# Substitutions in a minibinder against an Rrf2 family regulator

The target was an Rrf2 family transcriptional regulator from Ignavibacteriota.

Target sequence: MIFNKSTEYSFKVLSYMCEAKGHKYLSAGDIALAINIPKEFLSKILQKLTHKGFVNSKRGKGGGFKILKTKNEIAIKELIKLFDNENFYSKCLIGLNDDCPECKCSVHNNWENLKTTLLKSNLEDIKENYFFTFK

Starting minibinder: QNYYYSNYFLAYAYDEDNYDREIGEVFDEFMEARGVSPALREKAAAYMADDENAEAFGYYQLDKADEIGEEAFAEMSVEEIIEEFLAQQ

A model of the two together, with the target as the first chain:
Amino acid sequence: MIFNKSTEYSFKVLSYMCEAKGHKYLSAGDIALAINIPKEFLSKILQKLTHKGFVNSKRGKGGGFKILKTKNEIAIKELIKLFDNENFYSKCLIGLNDDCPECKCSVHNNWENLKTTLLKSNLEDIKENYFFTFK
Amino acid sequence: QNYYYSNYFLAYAYDEDNYDREIGEVFDEFMEARGVSPALREKAAAYMADDENAEAFGYYQLDKADEIGEEAFAEMSVEEIIEEFLAQQ
């Protein structure tokens, strides 16, 4: 898989929260249900996003998590750095090699171009279907 | 019902089951569930009764995990992390 689970889930979480009506405070449970991911993973992701300024968190009645950015303000490379770390840049697309830049396989240039495109993209650039079908 | 899905305090404290509760009570529960010794628990509870101190501890955990990596962080006990945090205050 191109991204680890935390990175993949961060895309889903932030996309959902950016589309949420009214940009209101949402509980971890409500978000987990809406995008169908384990609450344990979500809770940690939300705290990391809060710490890094993507999300605000509030305790008390009406509490939860609230988006602070629009999709245009959320760089894909920032999420990769936060959740996927340095291993993304050297990953083999097929998973046969530990260091893709060294292997120079037949798909190497296309894979390098895709990585370059992702690193220049924001969340708005990524076309998506709705993550929730009925609410 | 077990609400302790991770060793990150803020994940526990900001869960919808806990965010209406006093943060000091939540922190004490968090420590008990993770086997923090009674002596450290008493000392830490006094310090963490202040919302700002409790949240600072939570951010300390996140910064530590970023610094040493998730695998190394997961090998640290909550007791060790609390002792380390308090020693720096």
């Amino acid at each position: 898989m191109i991204f680890n689970k935390s990175t993949e889930y961060s895309f889903k979480v932030l996309s959902y929260m950016c589309e949420a009506k009214g940009h209101k405070y949402l509980s971890a449970g409500d978000i987990a249900l809406a995008i169908n991911i384990p609450k344990e993973f979500l809770s940690k992701i939300l705290q990391k996003l809060t710490h890094k300024g993507f999300v605000n968190s509030k305790r008390g009645k009406g509490g939860g998590f609230k988006i602070l950015k629009t999709k245009n303000e959320i760089a894909i490379k920032e999420l990769i750095k936060l959740f996927d770390n340095e291993n993304f840049y050297s990953k083999c697309l097929i998973g046969l090699n530990d260091d893709c830049p060294e292997c120079k396989c037949s798909v190497h240039n296309n894979w390098e171009n895709l990585k370059t495109t992702l690193l220049k993209s924001n969340l708005e650039d990524i076309k998506e279907n709705y993550f929730f079908t009925f609410k | 019902q077990n609400y302790y899905y991770s060793n990150y305090f803020l994940a526990y404290a900001y869960d919808e089951d806990n965010y209406d509760r006093e943060i000091g009570e939540v922190f004490d529960e968090f420590m008990e569930a993770r086997g923090v010794s009674p002596a450290l628990r008493e000392k830490a509870a006094a310090y963490m009764a202040d919302d700002e101190n409790a949240e600072a501890f939570g951010y300390y955990q996140l910064d530590k995990a970023d610094e040493i990596g998730e695998e190394a962080f997961a090998e640290m006990s909550v007791e060790e992390i609390i002792e380390e945090f308090l020693a720096q205050q």

All structures and binding changes described here were predicted by computer, not measured.

## Y12R

Tyr12, in the binder's second helix, had no steady contact with the target. With arginine in its place, predicted binding was essentially unchanged, and the starting sequence remained the working design. Arg12 found no lasting partner either, which probably explains why the substitution mattered so little.

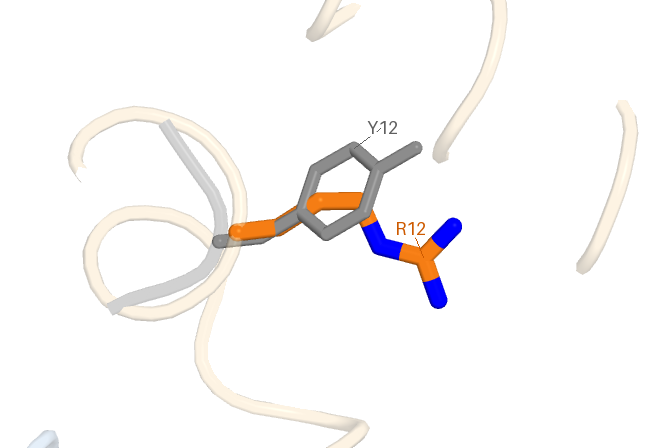
Y12R, with the old side chain in gray and the new in orange; target residues, blue in close-ups, are too distant to appear here. These views use one predicted model apiece and draw its polar contacts as dashes; the description keeps to bonds found in a majority of the models.

## A11L

Ala11, in the same helix, rested against the target's Ser43. Leucine was predicted to strengthen binding, and this variant became the working design. Leu11 kept the Ser43 contact and also reached Lys44 and Gln47 along the target helix. Even polar residues have carbon-rich stretches in their side chains, and leucine probably covered these better than alanine's methyl group could.

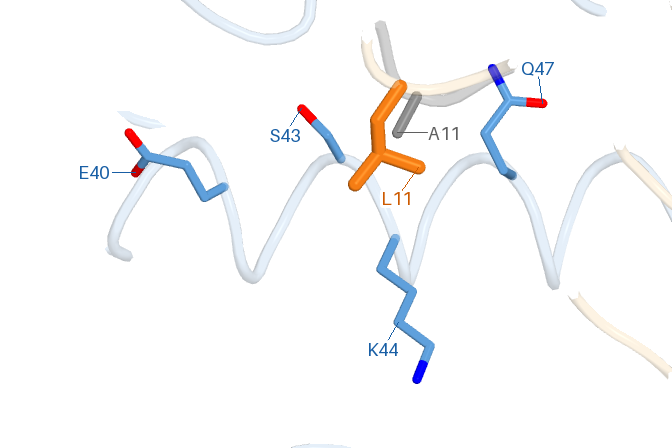
A11L beside target residues Glu40, Ser43, Lys44 and Gln47.

## A13V+D66S+E70T

The binder's Ala13 made a backbone hydrogen bond to target Arg59, while Asp66 and Glu70, in helices 5 and 6, formed salt bridges with target Lys48 and Lys44, respectively. The combined variant was predicted to bind far worse and was dropped.

Val13 preserved the hydrogen bond and added packing against Arg59, but Ser66 and Thr70 only grazed the lysines. Losing the charge pairs is a plausible cause, although no substitution was tested separately.

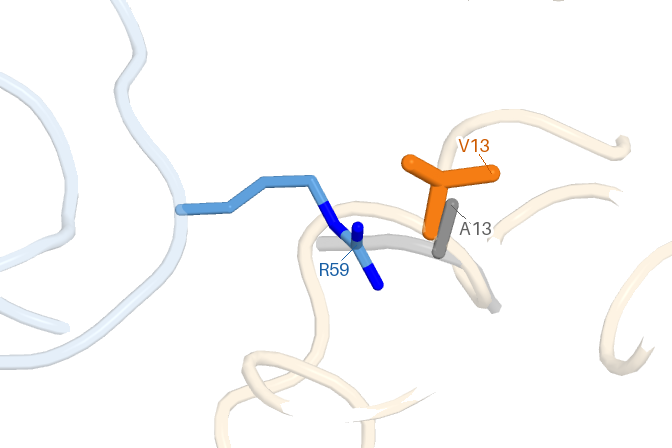
A13V next to the target's Arg59.

## E32K

Glu32, in binder helix 3, did not engage the target. Reversing its charge left predicted binding about the same, so the working design stayed as it was. Lys32 also lacked a steady contact, and presumably lay too far away for its charge to count.

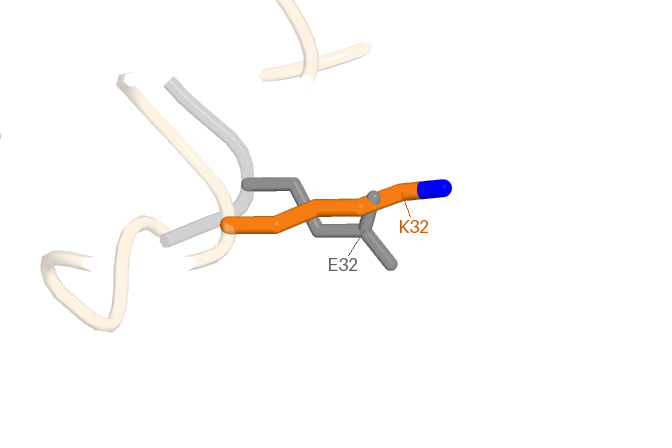
E32K, with no target residue near enough to draw.

## D20L

From a binder loop, Asp20 hydrogen-bonded to the backbone of target Lys61. The leucine variant ranked lower and was set aside. Leu20 hardly reached Lys61, and the binder shifted: its residues 9 and 11 gained backbone hydrogen bonds to target Gln47, while Leu11 left Ser43 and Lys44. A leucine side chain cannot accept a hydrogen bond, so the loop may have lost a tether.

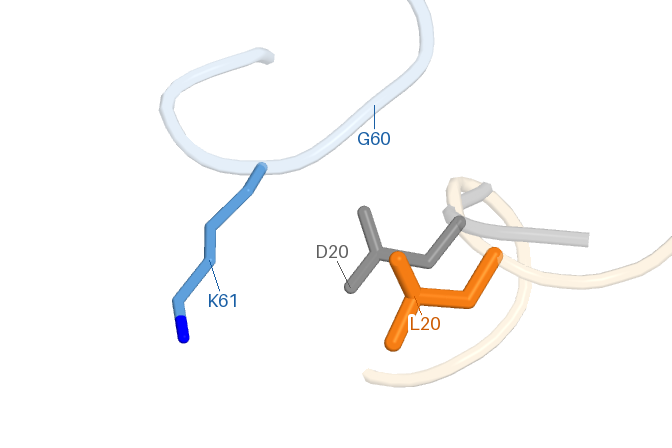
D20L near target residues Gly60 and Lys61.

## L11M

In the working design, Leu11 lay against target Ser43, Lys44 and Gln47. Methionine was predicted to diminish binding, so leucine stayed. Met11 held on to Ser43 and Lys44 but lost Gln47, and a new contact between binder Tyr14 and target Phe65 did not compensate. The flexible, unbranched chain probably fitted this patch less snugly.

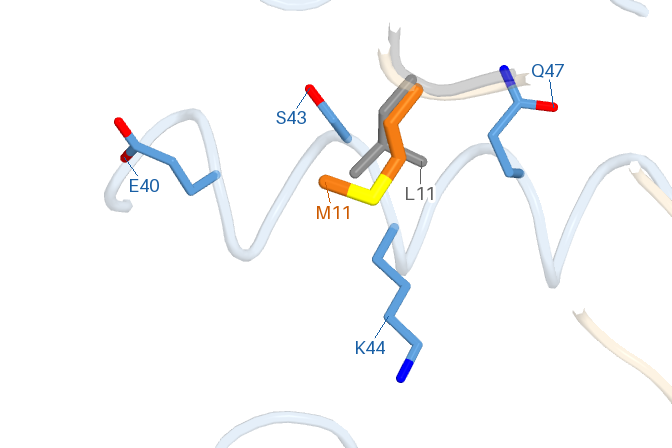
L11M with the target's Glu40, Ser43, Lys44 and Gln47.

## D15K

Asp15, in the loop after binder helix 2, formed a salt bridge with target Lys39. With lysine there, predicted binding was sharply reduced, and the variant was discarded. It could not be placed reliably on the target, so its contacts are unknown. Turning an attractive charge pair into a repulsive one is a likely explanation.

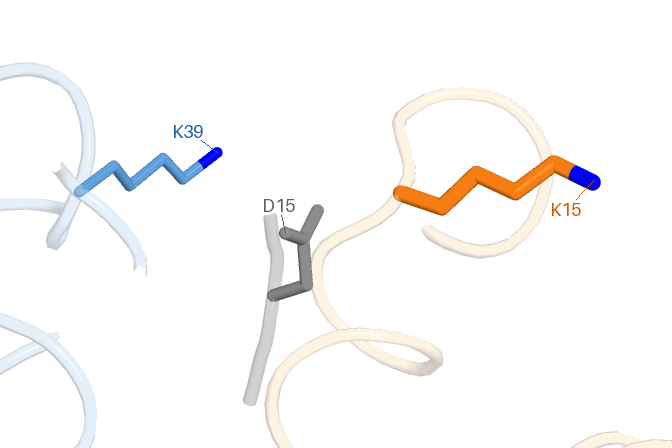
D15K laid onto the earlier design's pose, beside target Lys39.

## D15F

The next variant replaced the same Asp15, partner of target Lys39, with phenylalanine. It was predicted to bind worse and was not kept. Phe15 leaned on target Arg59 instead, and the binder moved, separating its Tyr5 from target Glu40 and Lys44. Both results at position 15 suggest that the negative charge mattered, with reversal costing more than removal.

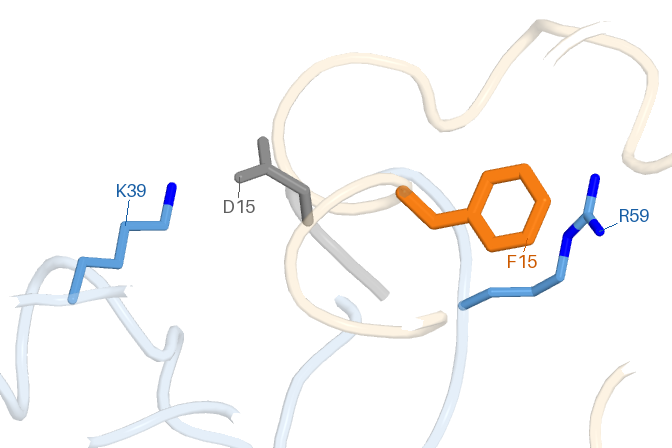
D15F with target residues Lys39 and Arg59.

## E16Q

Glu16, next along the binder loop, touched target Ser27 and also paired with Lys39. Glutamine was predicted to weaken binding, and glutamate was retained. Gln16 merely brushed Lys39, and binder Tyr19 lost its packing against target Gly63, although Tyr14 and Asp20 of the binder gained contacts. Because glutamine is nearly the same shape as glutamate, the missing charge was the probable cause.

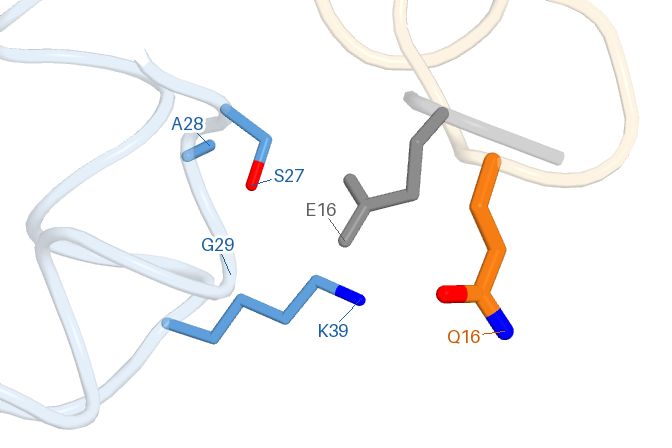
E16Q near the target's Ser27, Ala28, Gly29 and Lys39.

## L62Y

Leu62, in binder helix 5, nestled against target Lys44, Gln47 and Lys48. The tyrosine variant ranked far lower and was rejected. No dependable bound arrangement emerged, but a rigid aromatic ring may have been too bulky for the space between the helices.

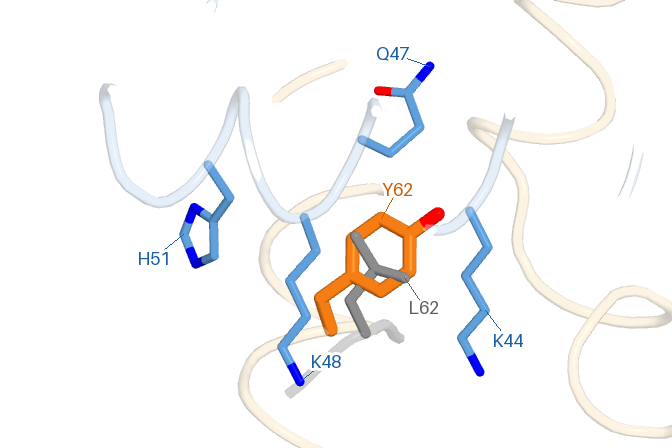
L62Y among target residues Lys44, Gln47, Lys48 and His51.

## L11W

Tryptophan was then tried in place of Leu11, which spanned target Ser43, Lys44 and Gln47. Predicted binding was reduced, and leucine again remained. Trp11 met Glu40 and Ser43 instead, while binder Tyr5 and Leu62 both lost touch with target Lys44. Of the residues tried here, only leucine packed against Gln47, suggesting that shape mattered more than size.

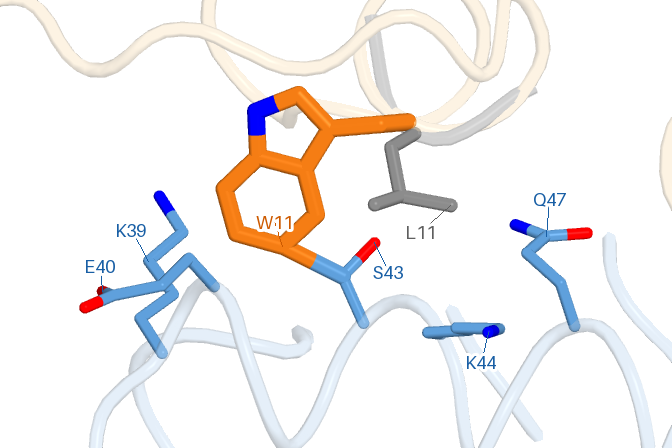
L11W alongside target Lys39, Glu40, Ser43, Lys44 and Gln47.

## Y59H

Tyr59, in binder helix 5, sat against target His51. The histidine variant was predicted to bind worse and was left behind. His59 still touched His51, but nearby binder Leu62 lost its contact with target Lys44. The larger tyrosine ring may have seated this helix better.

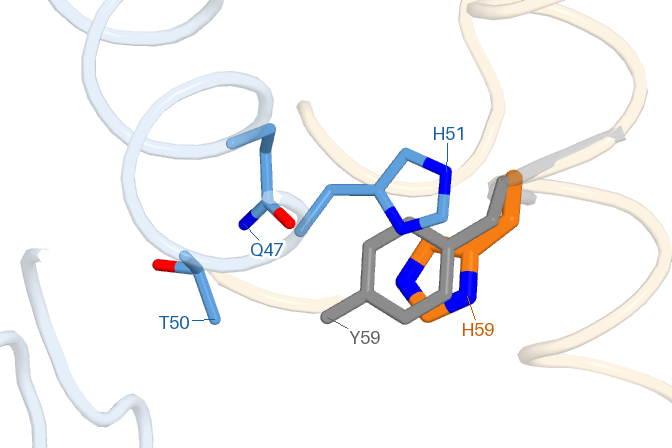
Y59H with the target's Gln47, Thr50 and His51.

## E55Q

Glu55, a turn earlier in that binder helix, had no consistent target partner. Glutamine was predicted to boost binding and entered the working design. Gln55 made only a marginal contact with target Ser57, so the contacts do not explain the gain.

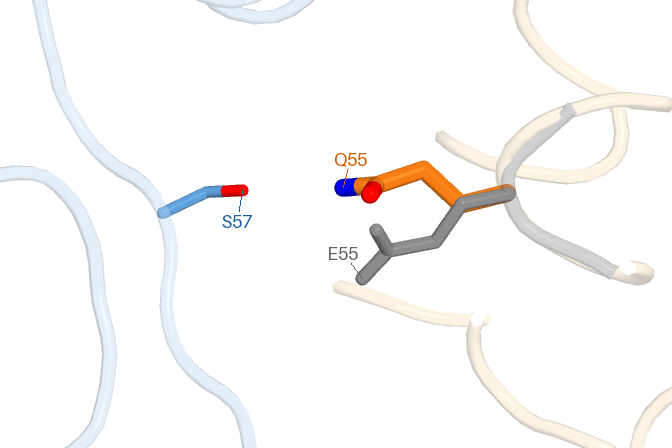
E55Q near target Ser57.

## F9P+E32K+D51E

Phe9, Glu32 and Asp51, in binder helices 2, 3 and 5, all lacked steady target contacts. Predicted binding improved when they were replaced together, and all three substitutions were carried forward.

Pro9 and Lys32 stayed out of the interface, and Glu51 only skimmed target Arg59. The binder's N-terminal contacts, however, rearranged. Its Asn2 now met target Glu40, and its Tyr4 met Glu40 and Phe41. Meanwhile, binder Tyr5 left target Phe41 and Lys44, and binder Tyr8 lost a hydrogen bond to Lys44. Proline restricts the backbone and might have redirected this segment, but the gain cannot be assigned to any one substitution. Only E32K had been tried alone, without a clear effect.

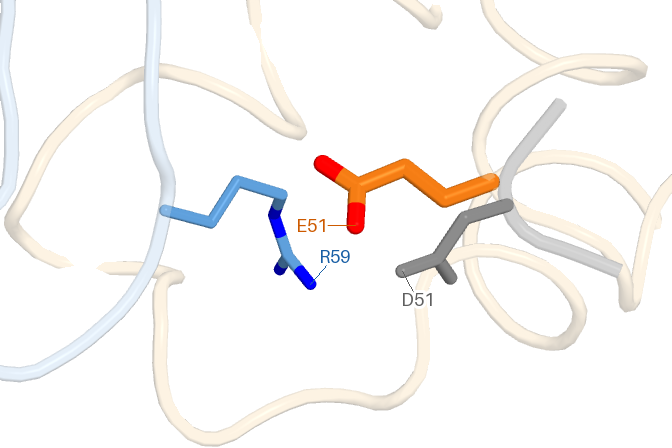
D51E beside the target's Arg59.

## N2S

Asn2, near the binder's N terminus, now packed against target Glu40 and hydrogen-bonded to it. The serine variant ranked about level with the working design and was not adopted. Ser2 scarcely reached Glu40, which suggests that this peripheral contact contributed little.

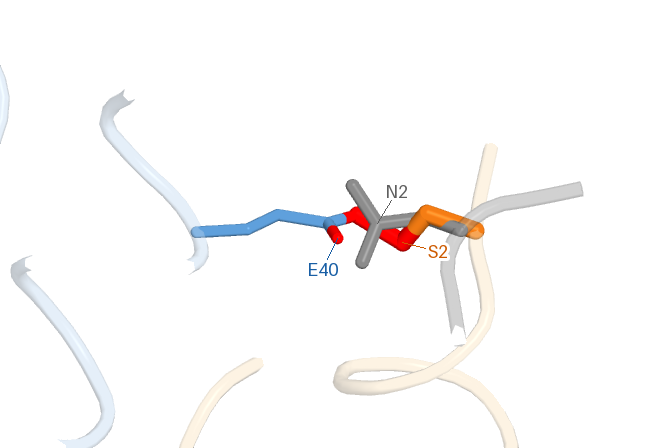
N2S next to target Glu40.

## Y14Q

Tyr14, at the end of binder helix 2, lay across target Gln47, Ser57, Lys58 and Arg59. Glutamine reduced predicted binding, so tyrosine was kept. Gln14 still reached Gln47 and Arg59 but not Ser57 or Lys58. A broad ring probably covered this surface better than a slender polar chain.

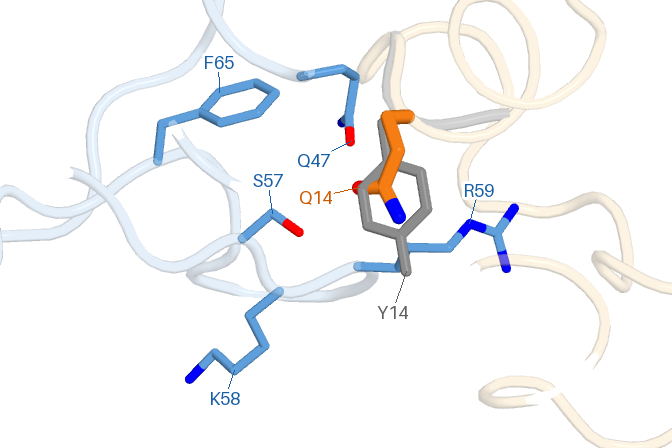
Y14Q with target residues Gln47, Ser57, Lys58, Arg59 and Phe65.

## Y8I

Tyr8, in the loop before binder helix 2, rested on target Lys44. Isoleucine was predicted to weaken binding and was not retained. Ile8 made no steady contact, binder Asn2 lost its packing against target Glu40, and binder Tyr4 came away from target Phe41 and Lys44. The ring may have both covered the lysine and supported the N-terminal segment.

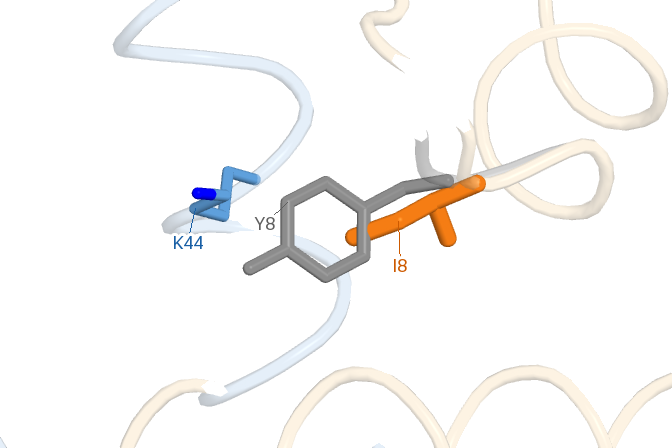
Y8I near the target's Lys44.

## The final design: F9P+A11L+E32K+D51E+E55Q

The last working design was the best overall. It was predicted to bind far better than the starting minibinder, with a confidently modelled interface.

Final sequence: QNYYYSNYPLLYAYDEDNYDREIGEVFDEFMKARGVSPALREKAAAYMADEENAQAFGYYQLDKADEIGEEAFAEMSVEEIIEEFLAQQ

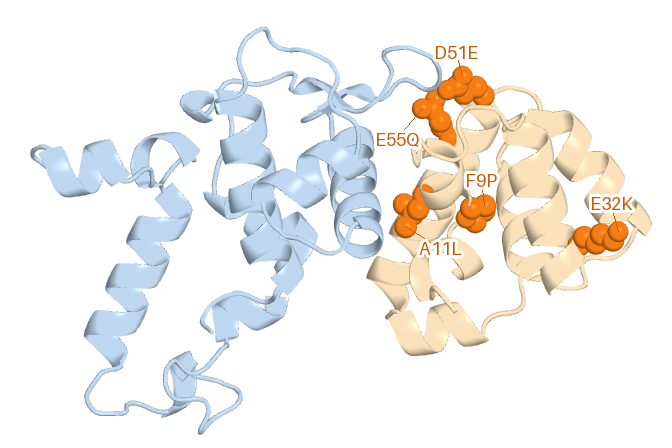
The final complex, with the target in pale blue, the binder in pale orange and side chains that differ from the start as orange spheres.

## What the predictions favor against this target

The predictions favored acidic binder residues opposite the target's lysines. The evidence was clearest for Asp15 and Glu16, facing Lys39. Asp66 and Glu70, facing Lys48 and Lys44, probably helped too, though they were changed only as part of a group.

Along the target helix from Ser43 to His51, the preferred binder residues were leucines at positions 11 and 62 and tyrosines at 8 and 59. Against the target stretch from Ser57 to Lys61, the predictions favored a broad ring at binder position 14 and aspartate over leucine at 20. Glutamine at 55 and the F9P+E32K+D51E combination also improved predicted binding, for less obvious reasons.

The changes to avoid were neutralizing or reversing the acids that face lysines, crowding the leucine sites with aromatic rings, using alanine or methionine at position 11, and replacing Tyr8, Tyr14 or Tyr59 of the binder with smaller residues.